# Reshaping a nanobody against an IclR-type helix-turn-helix domain

The starting design was a 113-residue nanobody modelled against an HTH IclR-type domain-containing protein from Actinomycetes. All structures and binding effects described here were computed rather than measured, and they may be mistaken.

Target sequence: MSEIFPDKFTPIERTIVGEAAALLALLGSHSMSVGQLYTEHRQTEASSTYDSFAAALTLLYGAGVLDYRDQIVRVT

Starting nanobody: DVQLQASGGGSVQAGGSLRLSCVASQNISDLYILGWYRQVPGSQRERVALIVSDYINYAGSVEGRFTISRDNAKNSIYLQMNNLKPEDSAVYYCRAVGYGDYWGQGTQVTVSS

Predicted complex (target, then binder):
């Protein structure tokens, strides 16, 4: 699916941003491990790969939107 | 490179309202994260509200009182602040994340009892 024709640089950033939004919605005010977050994310986004999940998580963490401490993530 | 100009701060009594505006120098429709943060002296800058794609997230302390919005045609991000409380007093910064991480210069909000 990933190779989207009219633009060889597919809107992967938009896809990753959309996945990041889904992760934020899943977290809400909760905390969970990265593994638990991935598992729960896959329950609603079965097509998500660990690579796309990790990219979305990295985007949120790099932007300072997530706090990561002792293998637990939460919205900061 | 995106430049952000924040405005709309000021002094208001508790219970009052203010609307903050942030104008970007470039098209905001392709930016990944838009938001408002605030900081009081001596504390860490804290999240107030974010827009990520179609998802809007609020800090619990402002949920139901503040509304973040965007107007892509005006390259602007807004924060409507209702029922203001003294603890809302802070410098408010708008933020945009795209190819870089861009911050406005801040606008002071002061809420007096």

Residues are numbered sequentially along each chain, without an antibody numbering scheme. The nanobody's CDR2 lay across a largely hydrophobic surface, with L50 on target V65, S53 on target V17, and V52 and Y55 sharing target A21 and L24. In CDR1, Y32 also rested on target V17, and D30 formed a salt bridge with target R14. Framework R47 and CDR3 R95 hydrogen-bonded to the target backbone at T76 and A63, respectively. Each round mutated the working design, the best nanobody so far.

## Round 1: Y32D/L50W/V52I/S53A

Y32D/L50W/V52I/S53A was predicted to be severely detrimental to binding. The original CDR1 and CDR2 residues had covered target V17, A21, L24 and V65, but the variant could not be placed reliably. A charge beside target V17 or a bulky indole against V65 may have been disruptive, although no single mutation could be blamed. The starting design was retained.

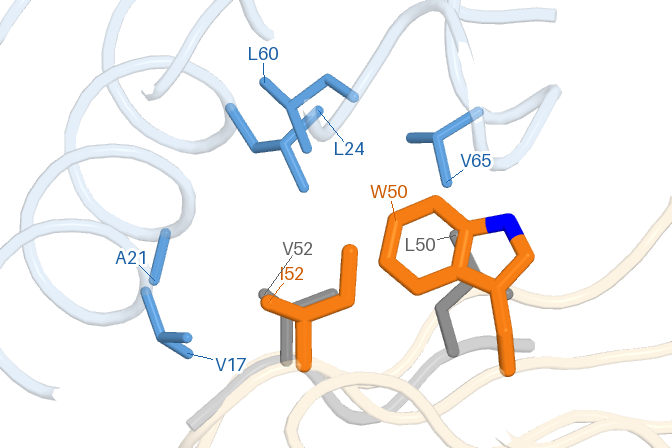
V52I and L50W are shown near target V17, A21, L24, L60 and V65, with old side chains gray, new ones orange and target residues blue. Only one of the repeated predictions is pictured each time, with dashes for its possible hydrogen bonds; a bond that most other predictions lack is treated as absent in the text.

## Round 2: Y32F

The Y32F variant's predicted affinity was maintained. Phenylalanine kept this CDR1 position against target V17 and also reached L59, suggesting that the tyrosine hydroxyl mattered little in this pose. With no clear gain, tyrosine stayed.

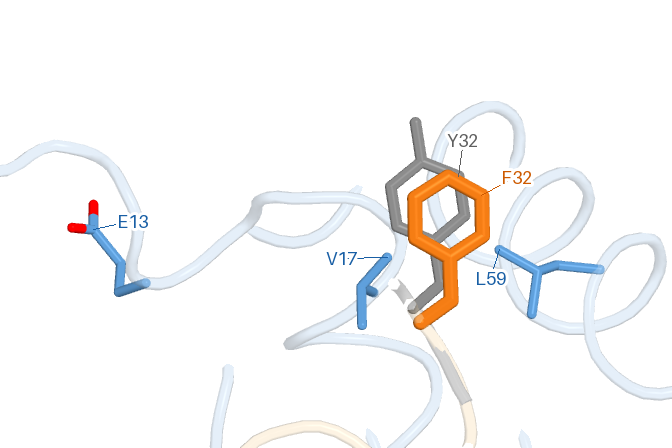
Y32F is shown with target E13, V17 and L59.

## Round 3: V97F

V97F was computed to be favorable for binding. The CDR3 valine had made no consistent contact, whereas phenylalanine lay against target L59, G62 and A63. Glycine and alanine leave room for a flat ring to approach a helix closely, which may explain the gain.

The pose shifted, bringing binder I33 onto target A63 and D30 onto target I12. Binder Y37 replaced R95 in hydrogen-bonding to the A63 backbone, and Y32 loosened from target V17. The variant became the working design.

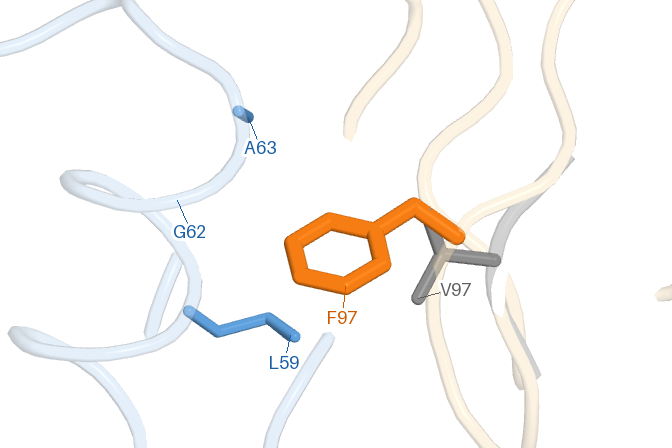
V97F is shown with target L59, G62 and A63, with the old binder overlaid on the new pose.

## Round 4: S53V

The S53V variant was expected to bind less avidly than the working design. The CDR2 serine had only grazed target I12, V17 and A21, and valine pressed more firmly on V17 and A21. However, the nanobody moved, and although Y32 gained packing, I33 left target L59 and A63. The branched side chain may have improved the local fit at the expense of the wider one. Serine was kept.

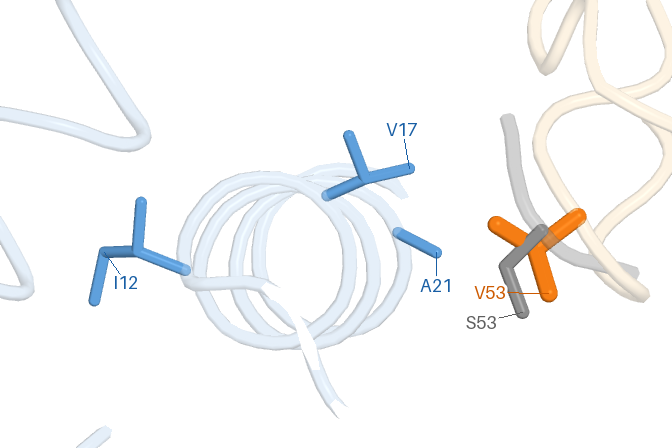
S53V is shown with target I12, V17 and A21.

## Round 5: L50V

L50V left the affinity forecast flat. Leucine in CDR2 had rested on target V65, while the shorter valine only brushed A63 and V65. Binder V52 gained contact with target L60, and R47 lost contact with V65. The position apparently tolerated a smaller aliphatic group, but the mutation was not adopted.

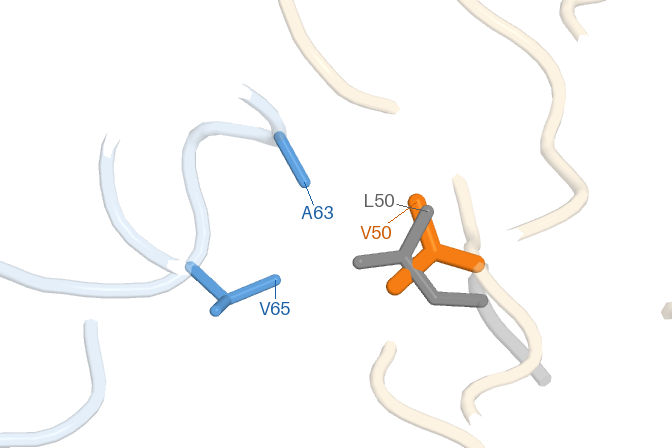
L50V is shown with target A63 and V65.

## Round 6: F97N

According to the prediction, the F97N variant bound far worse than the working design. Asparagine kept contact with target A63 but gave up L59 and G62. The pose changed, and binder I33 and Y37 lost their interactions with A63, though R95 regained its hydrogen bond there. A small polar amide was probably a poor substitute for the broad nonpolar ring, and F97 remained.

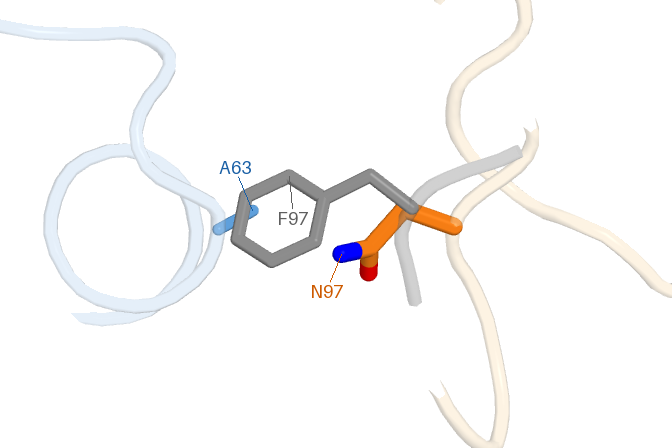
F97N is shown with target A63, with the old binder overlaid on the new pose.

## Round 7: Y55W

Y55W was predicted to be detrimental to binding. The CDR2 tyrosine had lain over target A21 and A25, whereas tryptophan contacted L24, V65 and V75 instead. Binder Y37 and R47 also lost packing on target A63 and V65, respectively. The larger ring seemed to suit the two helical alanines less well, and it was rejected.

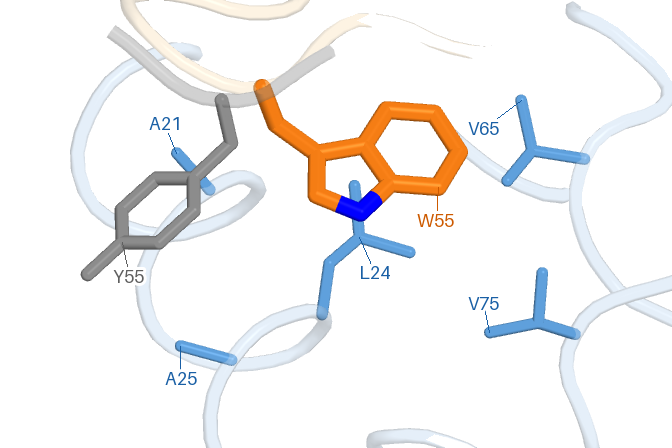
Y55W is shown with target A21, L24, A25, V65 and V75.

## Round 8: Y32W

The Y32W variant's computed affinity decreased. Tyrosine had been touching target V17 only lightly, but tryptophan found no stable contact at all. As the nanobody shifted, L31 reached target R14, while I33 and Y37 lost their hold on target A63. The indole may have been too large for a site that accepted phenylalanine. The working design was unchanged.

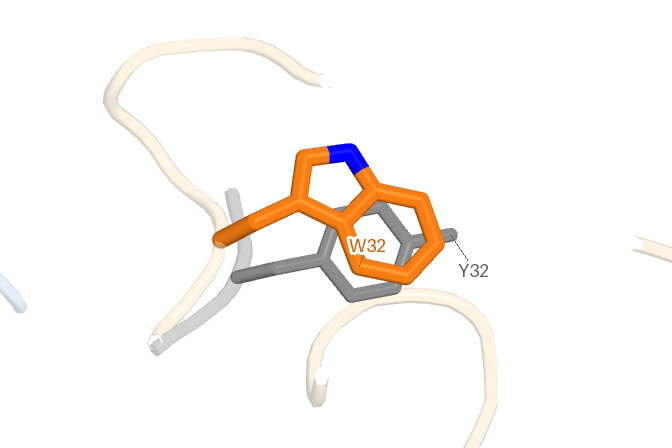
Y32W is shown with the old binder overlaid on the new pose and no target residue close enough to draw.

## Round 9: D30N/L31R/I33Y/G98R

D30N/L31R/I33Y/G98R was modelled as highly unfavorable for binding. In CDR1, D30 had contacted target I12, L31 had contacted T15, and I33 had covered L59 and A63. G98 in CDR3 had skimmed target L59. No dependable pose emerged for the variant, which was discarded. Added bulk and charge near these mostly nonpolar residues were plausible causes, but the mutations could not be separated.

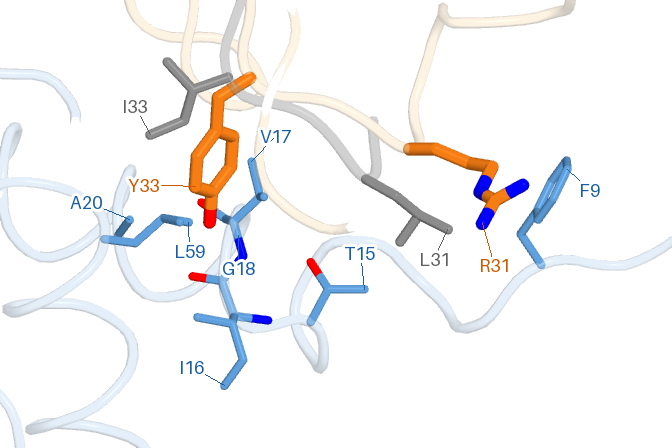
I33Y and L31R are overlaid on the earlier pose, near target F9, T15, I16, V17, G18, A20 and L59.

## Round 10: L31F

The L31F variant was predicted to bind more avidly than the working design. Leucine had rested on target T15, yet phenylalanine merely grazed F9, so its own contacts did not explain the gain. The benefit more likely came from a change of pose. Binder D30 moved from target I12 to K8, and Y32 settled against target F9 and hydrogen-bonded to E13. Although binder I33 and Y37 lost interactions with target A63, L31F was carried forward.

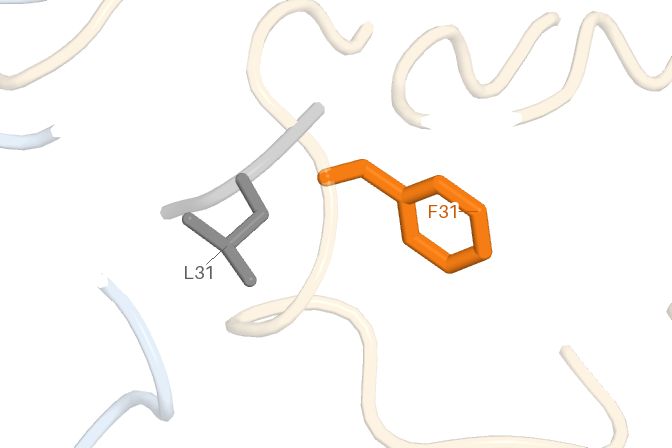
L31F is shown with the old binder overlaid on the new pose and no target residue close enough to draw.

## Round 11: F97L

F97L sent the affinity forecast sharply down. Phenylalanine had covered target G62 and A63, while leucine reached only A63. In the altered pose, binder Y99 met target F9, but Y32 lost its hydrogen bond to target E13 and Y55 left target A21. Since leucine is also hydrophobic, the ring's shape and reach appeared to matter. F97 was retained.

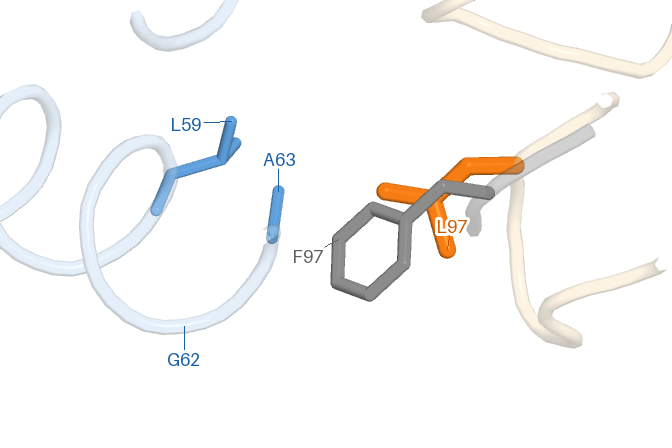
F97L is shown with target L59, G62 and A63.

## Round 12: S29L/V52I/S53A/F97V

In the prediction, the S29L/V52I/S53A/F97V variant bound much worse than the working design. Position 29 traded packing on target D7 for glancing contacts with E3 and P6. Isoleucine at 52 only skimmed target A21 and L24, where valine had sat snugly, and alanine at 53 met target F5 in the shifted pose. Valine at 97 lost target G62 and A63. Removal of that ring was a likely contributor, though not isolated here, and none of the mutations was kept.

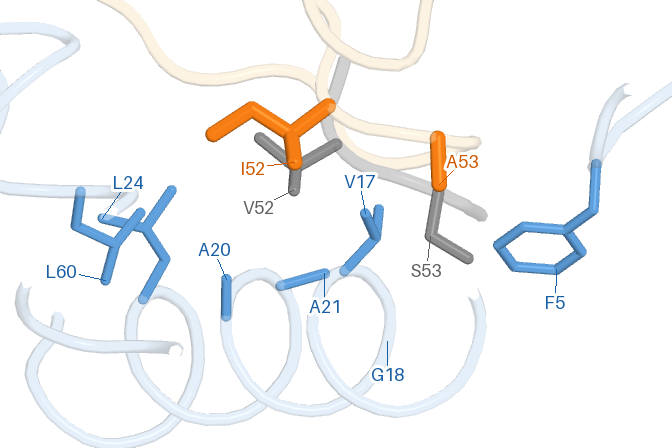
V52I and S53A are shown with target F5, V17, G18, A20, A21, L24 and L60.

## Round 13: F31W/I33F/V52I/F97I

F31W/I33F/V52I/F97I was predicted to be strongly detrimental. Neither W31 nor I97 held a lasting target contact, position 33 moved from target L59 to A63, and I52 again sat loosely. The repositioned nanobody gained hydrogen bonds to the target backbone at A63 and G64, but Y32 came away from target F9, E13 and L59. These hydrophobic side chains were apparently not interchangeable as a set, and the variant was dropped.

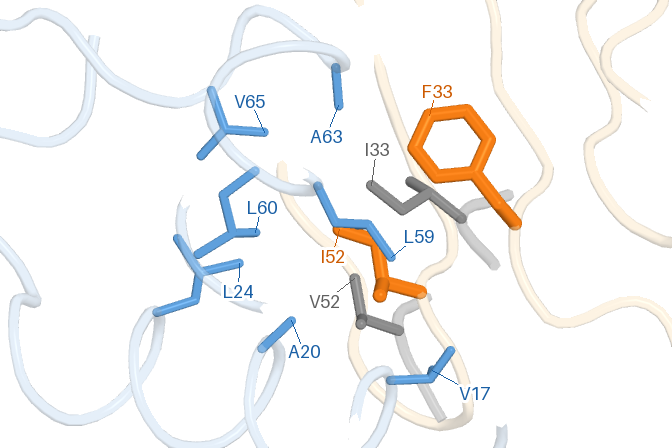
V52I and I33F are shown with target V17, A20, L24, L59, L60, A63 and V65.

## Round 14: D30Q/D54L/N57R/Y99K

The D30Q/D54L/N57R/Y99K variant's predicted affinity increased. Two CDR2 positions that had lacked consistent contacts joined the interface: L54 lay against target F5, and R57 rested on target V75 while hydrogen-bonding to the G28 backbone. In CDR3, K99 replaced tyrosine's hydrogen bond to target E13 with a salt bridge. Q30 only brushed target K8 and F9, but binder N27 now contacted K8, and R47 gained a hydrogen bond to target T76.

The new pairings were chemically complementary, though no mutation could be credited alone. All four entered the working design.

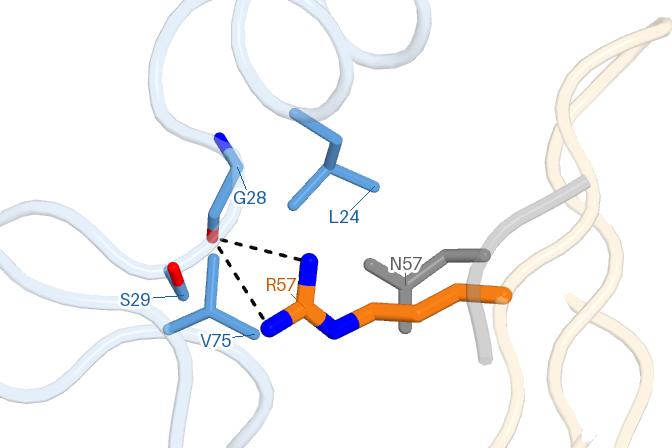
N57R is shown with target L24, G28, S29 and V75.

## Round 15: Y32Q

Y32Q was computed to be unfavorable for binding. Tyrosine had spanned target F9, E13, V17 and L59 and hydrogen-bonded to E13. Glutamine kept V17 and L59 and reached I4 and F5, but lost F9 and E13. The salt bridge from binder K99 to target E13 also disappeared, suggesting that tyrosine helped organize this region. Y32 was retained.

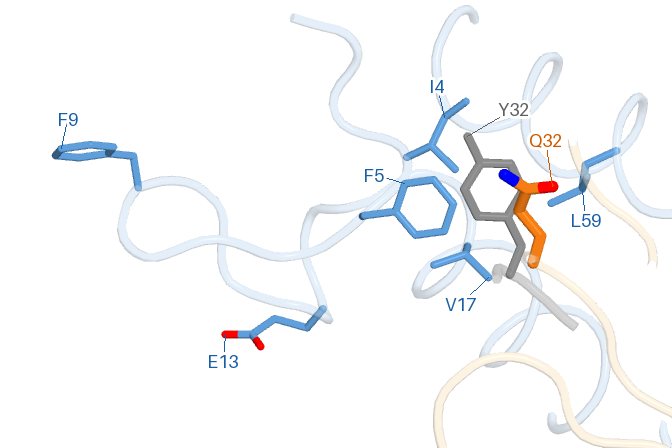
Y32Q is shown with target I4, F5, F9, E13, V17 and L59.

## Round 16: Q30W/Y32L/R57I/K99N

The Q30W/Y32L/R57I/K99N variant was expected to bind far less avidly than the working design. The pose shifted, with W30 resting on target K8 and L32 keeping only target V17. I57 contacted target L24 and V75 but could not supply arginine's hydrogen bond, and N99 lost the salt bridge to target E13. The combined loss of polar pairings and aromatic packing at position 32 probably outweighed the new contacts. The variant was set aside.

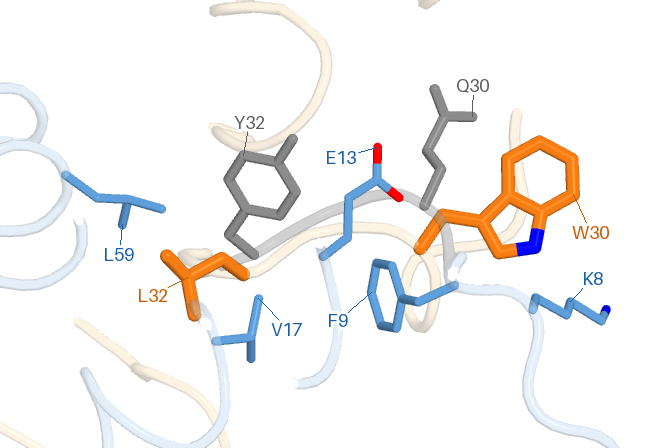
Y32L and Q30W are shown with target K8, F9, E13, V17 and L59.

## The resulting design

The best design came from round 14 and carried D30Q/L31F/D54L/N57R/V97F/Y99K. It was predicted to bind far better than the starting nanobody, with a confidently modelled interface.

Final nanobody: DVQLQASGGGSVQAGGSLRLSCVASQNISQFYILGWYRQVPGSQRERVALIVSLYIRYAGSVEGRFTISRDNAKNSIYLQMNNLKPEDSAVYYCRAFGKGDYWGQGTQVTVSS

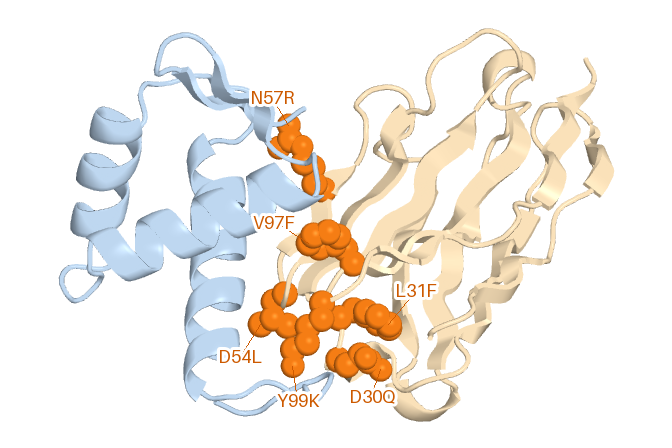
The whole final complex is shown with the target pale blue, the binder pale orange and side chains that differ from the start as orange spheres.

## What the target asked of a binder

The predictions favored well-fitted aromatic rings on the target's helical surface. The clearest case was binder F97 over target G62 and A63, where valine, leucine and asparagine all did less well. Y32 linked target F9, E13, V17 and L59, with phenylalanine matching it only as tested in the starting design. Y55 covered target A21, L24 and A25, and F31 seemed to help indirectly through the pose. Aliphatic side chains completed the core, with binder I33 on target L59, V52 on A21 and L24, and L50 on V65.

Around that core, the predictions favored binder K99 opposite target E13, R57 reaching the target G28 backbone, and L54 on target F5, although these were supported only as a group with Q30. Binder R47, R95 and S29 added hydrogen bonds to the target backbone at T76, A63 and K8, respectively.

The predictions argued against removing the ring at position 97, placing glutamine at 32, enlarging 32 or 55 to tryptophan, and putting valine at 53. Every variant containing V52I also fared badly, though always alongside other mutations. Overall, the modelled target rewarded matching shape and well-placed polar partners more than added hydrophobic bulk.